# Reading a minibinder interface on a phage tail assembly chaperone

A tryptophan sits on a strand of this target, offering a binding partner both a broad aromatic ring and backbone groups to pair with. Nearby are a helix bearing acidic residues and a loop in which greasy and acidic side chains mingle. The target is a tail assembly chaperone from an unclassified Caudoviricetes phage, possibly just one domain of it, and the binder is an 87-residue miniprotein. All structures and binding effects described here come from computation, not from experiments.

Target sequence: MPRYFIKPEPDVDLYVWWSTIVDAPIMWGTRAEFMEQYESDREMMFDFGRDFEERLDRADATGSSSHFYTAREELIFGGVGYLPWKNIPALLKLYEEDMEMLVDDPRITPLLEKFEWEEDDA

Starting binder sequence: SRKEFLKELEEEMEELVERGKKNFEPLADYKVKNGKYIVYPLAKLLDSPVNMPYEFGLMFEVDTLEEAKEFVKEIREFKKKVKERLQ

Co-folded model of the target and the binder:
């Protein structure tokens, strides 16, 4: 699936539905909030399918519901840099303050690491 | 074409409203891929229990950053007009 759950911090009730189509977070909330969303509109949540709770449980166990995108890999964010998992909560707070930010917003840039080929050891 | 893309976007927005999702903020952004810019529309569903920019699944490739930002602005303005019509 091109979208999957990430649990950025194992002891925090926060799950992120990450899209590899746009390389960005597209939904986030507590487990209870996701369960409420699923129960209230199953058609909207079609991508989660019948294994919705199993996906959340995998995210609890390993940090990622994906069999391909593991918990230890940095995320490509918008094609402009790597997003360390530790900075996911800060990014989400920025979006909560201003959802109209573009991928190159100067508030986002400090949360990213440059691609290896862009970083010189001069 | 941009006109064909906007027509598809209007149809997706009409479907969203038909499903009872009338309370949304129109959004758009871009990402960088292979030296090109991929523009995509979003909608923030304001009645959702989760923080949700709804992804329409539509993408439009342009060659320059200037074109990408211009089209993001055009998409946001277009969606605002369509939303007003659908009220």
């Amino acid at each position: 699936m091109p979208r999957y759950f990430i649990k950025p911090e194992p002891d925090v009730d926060l799950y992120v539905w990450w899209s590899t189509i746009v390389d960005a977070p597209i939904m986030w909330g507590t487990r209870a909030e996701f369960m409420e969303q699923y129960e209230s509109d199953r058609e909207m949540m079609f991508d989660f399918g019948r294994d919705f709770e199993e996906r959340l449980d995998r995210a609890d166990a390993t940090g990622s519901s994906s069999h391909f995108y593991t918990a230890r890999e940095e995320l490509i964010f918008g094609g402009v840099g790597y997003l360390p998992w530790k900075n996911i909560p800060a990014l989400l707070k920025l979006y909560e303050e201003d959802m109209e930010m573009l991928v190159d917003d100067p508030r986002i840039t400090p949360l990213l690491e440059k691609f290896e080929w862009e970083e010189d050891d001069a | 074409s941009r006109k064909e893309f906007l027509k598809e976007l209007e149809e997706e927005m009409e479907e969203l409203v038909e499903r009872g999702k009338k309370n949304f903020e129109p959004l758009a952004d871009y990402k960088v891929k292979n030296g090109k810019y991929i523009v995509y529309p979003l909608a923030k569903l304001l009645d959702s229990p989760v923080n949700m920019p709804y992804e329409f699944g539509l993408m439009f490739e342009v060659d320059t950053l200037e074109e990408a930002k211009e089209f993001v602005k055009e998409i946001r303005e277009f969606k605002k007009k369509v939303k007003e019509r659908l009220q």

Each design makes one or more replacements in the binder. It is built on the best design so far and compared with it, and its replacements are kept only if it ranks higher.

## 1. R19I/Y30H/K69V

With R19I/Y30H/K69V, computed binding goes down sharply, and the binder can no longer be placed reliably on the target. In the starting design, R19 on the binder's first helix rests against target M44. Binder Y30, on the first strand, touches target L102 and V103 and hydrogen-bonds to D104. Binder K69, on the second helix, touches target L102 and forms a salt bridge with the same D104.

Valine cannot make that salt bridge, and histidine is shorter than tyrosine. Disturbing both partners of the target aspartate may be costly, but the three replacements cannot be judged separately.

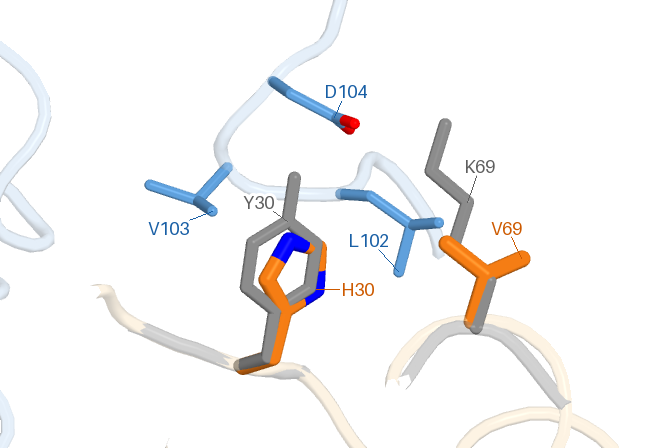
Y30H and K69V beside target L102, V103 and D104, with old side chains in gray, new ones in orange and target residues in blue. The close-ups each come from a single predicted structure, whose polar contacts are dashed; the text follows the consensus of the predictions, so the two can differ.

## 2. E55L/K69R/R76G

E55L/K69R/R76G ranks far lower than the starting design and yields no trustworthy complex. Binder E55, on the third strand, forms a salt bridge with target R3, hydrogen-bonds to S19 and lies against I26. Leucine could supply only the nonpolar contact. On the second helix, glycine removes the R76 side chain that reaches the backbone of target E100, and it also tends to destabilize helices. K69R preserves the charge, but any effect of its own is hidden by its companions.

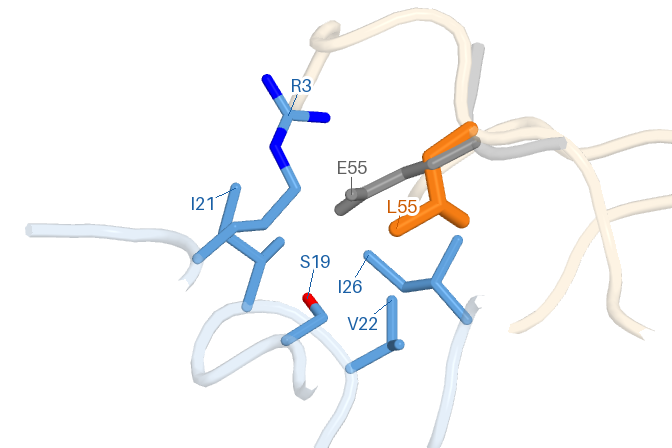
E55L with target R3, S19, I21, V22 and I26.

## 3. L27F/Y30F/P49E

Predicted binding is much weaker for L27F/Y30F/P49E, whose position on the target is uncertain. Binder L27, on the first strand, originally meets target M99, and phenylalanine would need more room there. Y30F removes the hydroxyl available to target D104. Binder P49 sits in a loop against target E36 and Q37, so a glutamate would bring negative charge to an already acidic helix. Any of these could contribute.

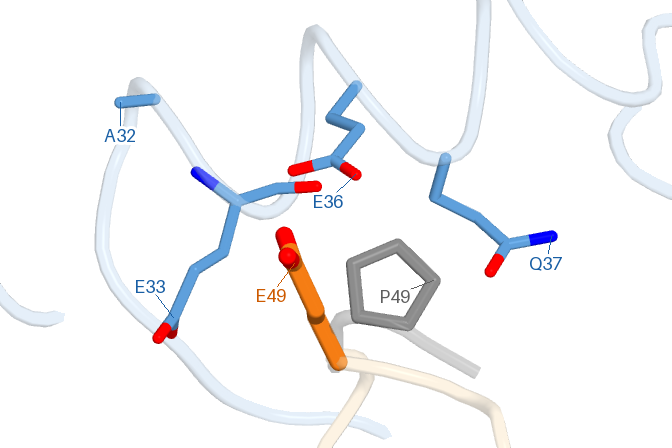
P49E near target A32, E33, E36 and Q37.

## 4. Y30R/N51L/R76N

Y30R/N51L/R76N is expected to hurt badly, and no convincing bound arrangement emerges. Binder N51, on the third strand, leans on target W28 and pairs with it backbone to backbone. Leucine could in principle keep that pairing, since it needs no particular side chain. The other replacements face the target's L102 loop: arginine takes away the ring of binder Y30, and asparagine is probably too short to reach target E100 as R76 does.

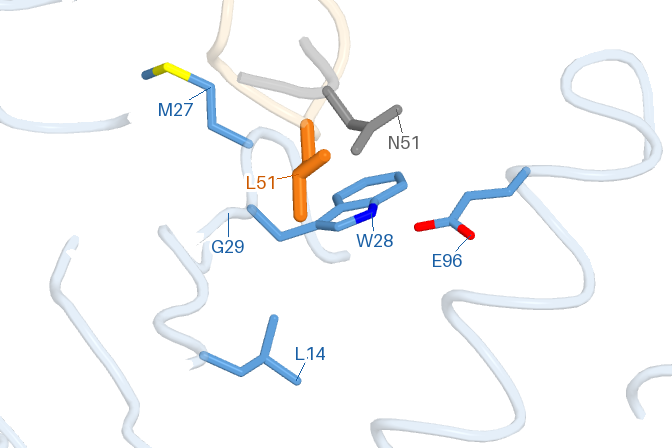
N51L with target M27, W28, G29 and E96.

## 5. R76M

R76M on its own is far inferior by the score, leaving the binding mode unresolved. Binder R76 lies along target E100 and donates a hydrogen bond to its backbone. Methionine is also long and flexible, but its side chain has neither a positive charge nor a donor group.

The inference is that arginine's polar tip matters next to this acidic loop. That fits the glycine and asparagine variants too, and losing R76 may have been enough to sink designs 2 and 4.

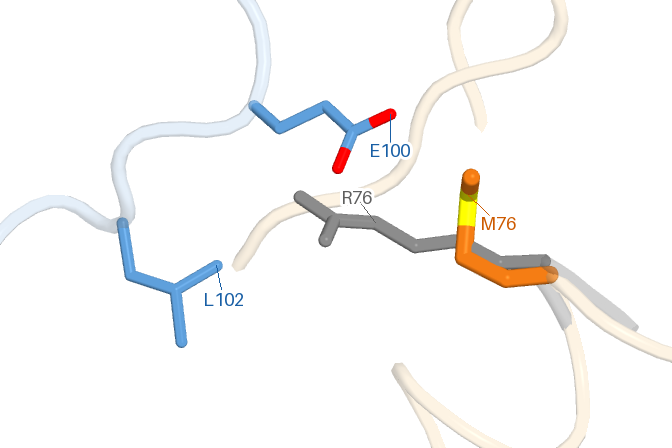
R76M beside target E100 and L102.

## 6. L27K/Y40W/E55D

Computed binding falls steeply with L27K/Y40W/E55D, and the complex cannot be modelled with confidence. Lysine puts a charge where binder L27 has a greasy contact with target M99. Tryptophan enlarges binder Y40, which touches target V22 from the second strand. Aspartate keeps the charge of binder E55 but is one carbon shorter, possibly too short for target R3 and S19. The result does not tell us which matters most.

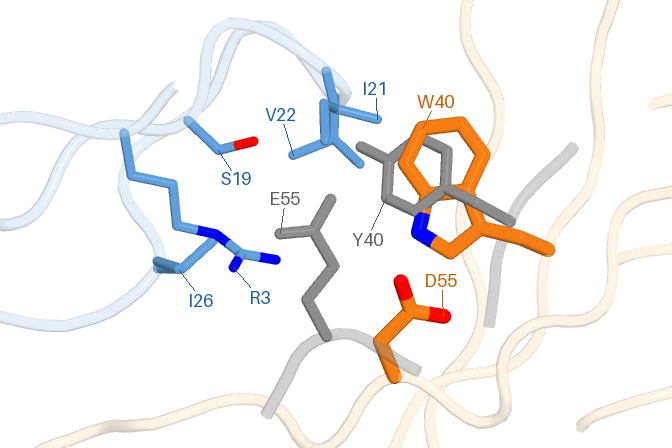
E55D and Y40W with target R3, S19, I21, V22 and I26.

## 7. E8K/K44F/V72I

E8K/K44F/V72I ranks higher than the starting design and becomes the best design so far. On the binder's second strand, F44 keeps the contact that lysine made with target M99, now through an aromatic ring, a natural partner for methionine. On the second helix, V72 only grazes target L102, whereas the larger I72 settles against it. Position 8, on the first helix, has no lasting target contact with either residue.

Better nonpolar contact is a plausible explanation, and the added positive charge at position 8 might suit an acidic target, but no replacement is tested alone. The gain comes even though binder E25 now lies near target E100, a pairing of like charges. All three replacements carry forward.

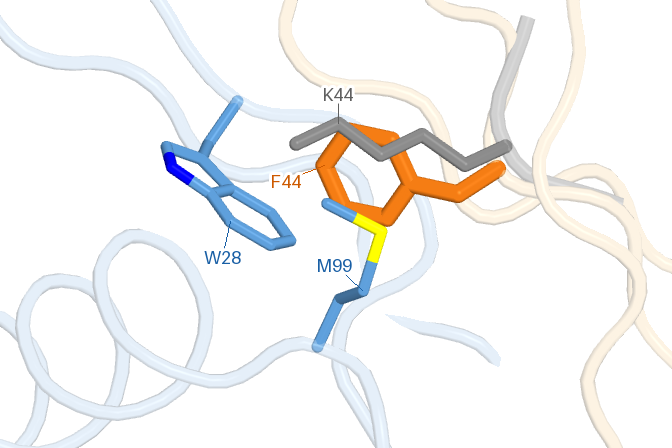
K44F next to target W28 and M99.

## 8. V32M/P49S/N51M

Predicted binding is weaker with V32M/P49S/N51M than with design 7. On the first strand, binder M32 keeps valine's backbone pairing with target G78 and its contacts with G79 and V80. Binder S49 still touches target E36 and adds hydrogen bonds to the E33 backbone and, through its own backbone, to Q37. Binder M51 stays paired with target W28 and also reaches E96.

Elsewhere, a salt bridge that design 7 has between binder R19 and target D41 disappears. That loss, or a looser loop without proline, may outweigh the additions. New contacts do not guarantee a better design.

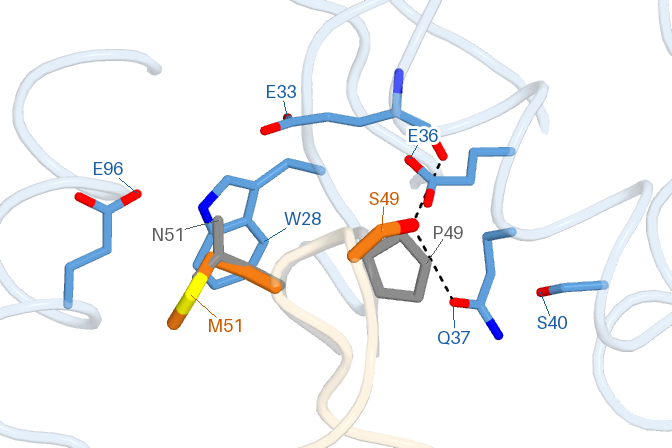
N51M and P49S with target W28, E33, E36, Q37, S40 and E96.

## 9. L27Y

L27Y ranks lower than design 7. Tyrosine retains the contacts of binder L27 with target M99 and E100 and adds a hydrogen bond to the M101 backbone. The unfavorable approach of binder E25 to target E100 goes away, but so does a contact between binder M52 and target Q37.

These changes do not clearly explain the drop. Perhaps leucine simply fits best, which would agree with the phenylalanine and lysine variants, although those came with other replacements.

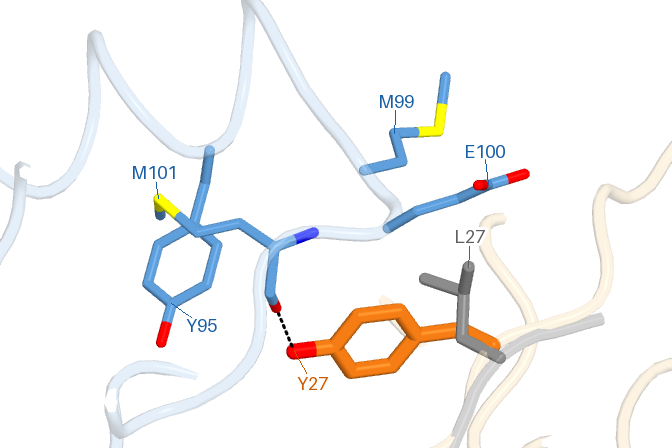
L27Y beside target Y95, M99, E100 and M101.

## 10. K21R/E25D/R76T

K21R/E25D/R76T is markedly inferior by the score, with no dependable placement of the binder. Binder K21, in a loop, forms a salt bridge with target D41 and touches M44. Binder E25, on the first strand, lies against target M99. Both replacements at these positions conserve charge while changing shape. Threonine, however, lacks the reach and charge of binder R76, whose hydrogen bond to the target E100 backbone makes it the leading suspect in light of design 5.

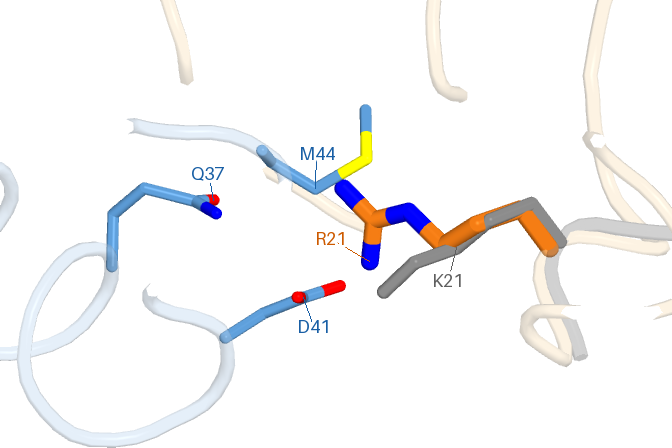
K21R near target Q37, D41 and M44.

## 11. V32A/V50A/K69S

With V32A/V50A/K69S, computed binding goes down a long way and the bound geometry becomes unreliable. Every side chain here shrinks. Binder V32 covers target G79 and V80, while the loop residue V50 nestles against target E33, F34 and Q37. Alanines would offer less nonpolar surface at both spots. Serine also gives up the charge that binder K69 presents to target D104, so the blame cannot be assigned to one position.

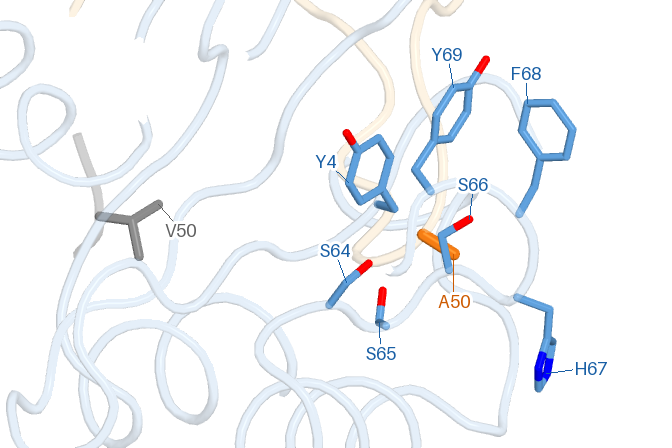
V50A, shown with target Y4 and the stretch from S64 to Y69.

## 12. A28L/K31G/L65P

A28L/K31G/L65P is expected to hurt greatly, and the model finds no credible complex. Binder K31, on the first strand, hydrogen-bonds to the backbone of target I21, lies against V22 and G78, and forms a salt bridge with D23. Glycine deletes that whole side chain. Binder A28 and L65 only brush target L102 and D104, respectively. Even so, leucine could crowd position 28, and proline at 65 could disrupt the binder's second helix.

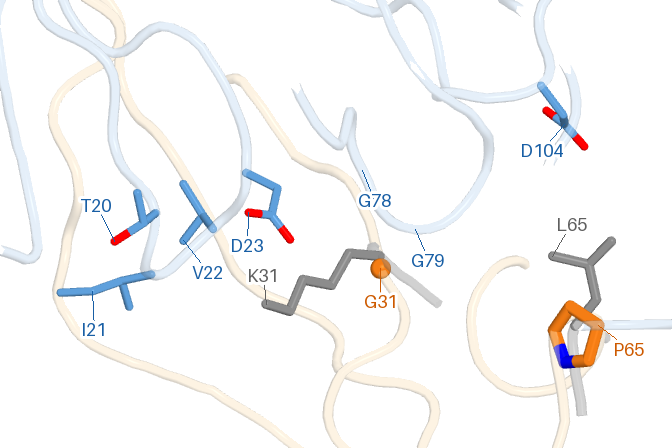
K31G and L65P with target I21, V22, D23, G78 and D104.

## 13. K69Y

Predicted binding is far weaker with K69Y alone, and the binder has no well-defined seat. Tyrosine might cover target L102 as lysine does, but it cannot form the salt bridge with D104. The valine and serine variants lack that charge as well. Arginine keeps it, and design 2 still ranks far lower, though that design also loses binder R76. Lysine is therefore the only residue with support here, probably for its combination of charge and fit.

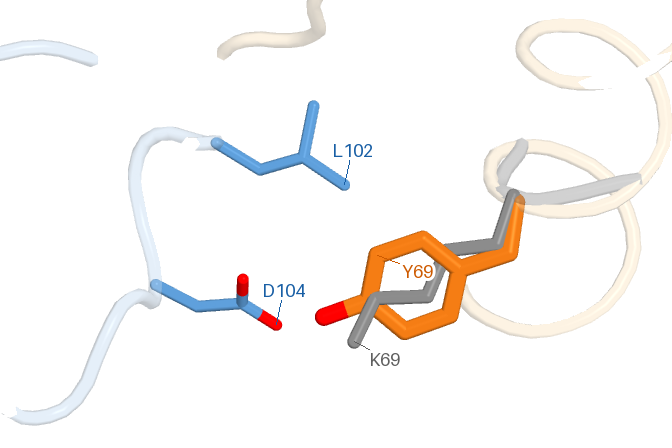
K69Y beside target L102 and D104.

## 14. D29Y/F44D/M59N

D29Y/F44D/M59N ranks much lower, and the binder shifts on the target. Binder D29, on the first strand, touches target L102 and V103 and hydrogen-bonds to the V103 backbone. Tyrosine abandons these contacts and meets target V22 instead. Binder D44 loses hold of target M99, and N59, on the fourth strand, loses methionine's contacts with target I21 and V22.

Binder R19 also comes away from target D41 and M44, and binder E25 from target M99. Short polar residues at 44 and 59 seem poorly matched to their greasy partners, although the shift could stem from any of the three replacements.

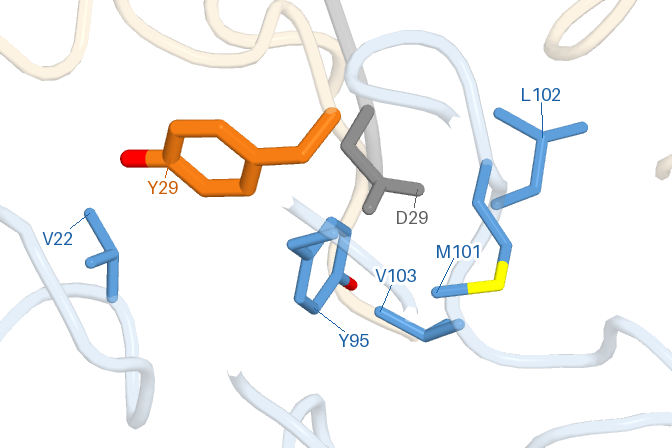
D29Y with target V22, Y95, M101, L102 and V103.

## 15. P53R

Computed binding goes up with P53R, which succeeds design 7 as the best design so far. Proline, on the binder's third strand, touches target I26 and W28 but has no backbone NH to donate. Arginine keeps those contacts, pairs backbone to backbone with target I26, hydrogen-bonds to the P25 backbone and reaches Y95.

Binder L16 now meets target M44, and binder Y54 and E55 meet target F46. In exchange, binder S48 loses its hydrogen bond to target Q37, and binder K69 its contact with L102. The gain belongs to this one replacement and probably reflects fuller strand pairing, helped by the long side chain. R53 carries forward.

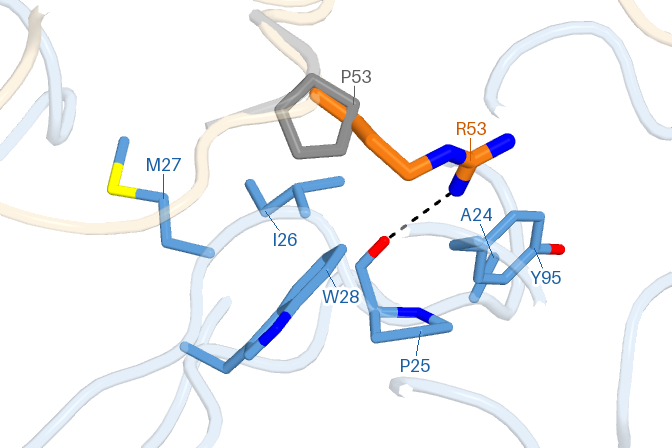
P53R with target A24, P25, I26, M27, W28 and Y95.

## 16. R19I/D29Y/F44W

R19I/D29Y/F44W is far inferior to design 15 by the score, and where it would sit is unclear. Isoleucine cannot keep the salt bridge from binder R19 to target D41. Tyrosine again replaces binder D29 and its hydrogen bond to the target V103 backbone. Binder F44 lies against both target W28 and M99, where tryptophan may be too bulky. R19I and D29Y have each appeared in an earlier low-ranking design, but never alone.

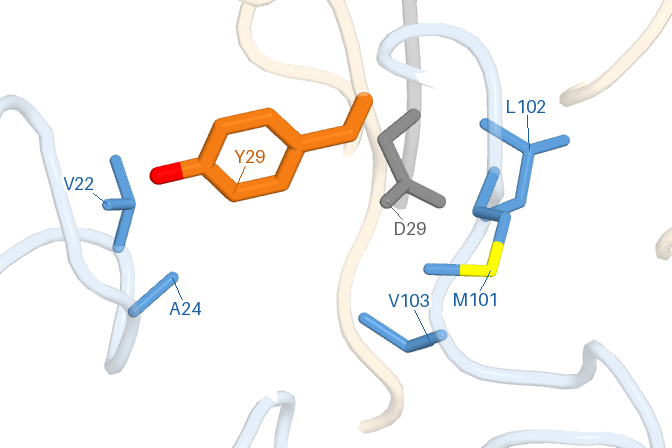
D29Y with target V22, A24, M101, L102 and V103.

## 17. A28K

A28K leaves predicted binding much weaker than in design 15, without a reliable bound structure. Binder A28 makes only glancing contact with target L102, so lost contacts explain little. It does lie between binder L27 and D29, which both engage that target loop. There may be no room for a larger side chain, a reading that also fits A28L in design 12.

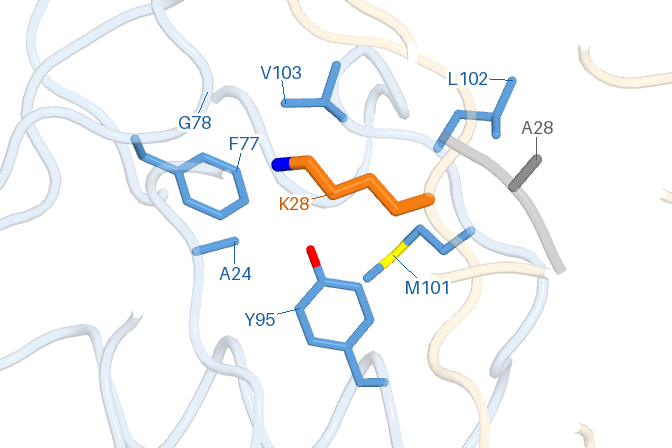
A28K with target A24, F77, G78, Y95, M101, L102 and V103.

## The resulting binder

The overall best is design 15, which carries E8K/K44F/P53R/V72I. It ranks higher than the start, and its interface is predicted with confidence.

Final binder sequence: SRKEFLKKLEEEMEELVERGKKNFEPLADYKVKNGKYIVYPLAFLLDSPVNMRYEFGLMFEVDTLEEAKEFIKEIREFKKKVKERLQ

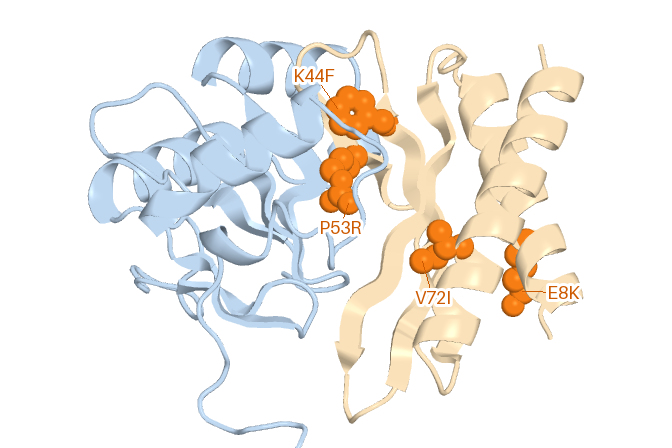
The whole final complex, with the target in pale blue, the binder in pale orange and the side chains that differ from the start as orange spheres.

## What this target wants from a binder

The predictions favor backbone pairing: binder N51 with target W28, binder R53 with target I26, and binder V32 with target G78. At position 53, arginine is preferred to proline.

They also favor long, charged side chains facing the target's polar groups. The evidence is clearest for binder R76 at the target E100 backbone and binder K69 at target D104, since a single replacement at either is predicted to be very costly. Support is less direct for binder K31 at target D23, binder R19 and K21 at target D41, binder E55 at target R3, and the hydrogen bonds from binder D29 and Y30 to target V103 and D104.

Nonpolar contacts fill in the rest. Binder L27 and F44 meet target M99, binder I72 meets target L102, binder V50 meets target M27 and F34, and binder Y40 and M59 meet target V22. Of these, F44 and I72 are supported only jointly, together with K8.

The predictions argue against removing the charge at binder 69 or 76, enlarging A28, or putting a ring at 27. Shrinking the nonpolar contacts or making them polar also looks risky, and an extra hydrogen bond is not by itself a reason to expect stronger binding.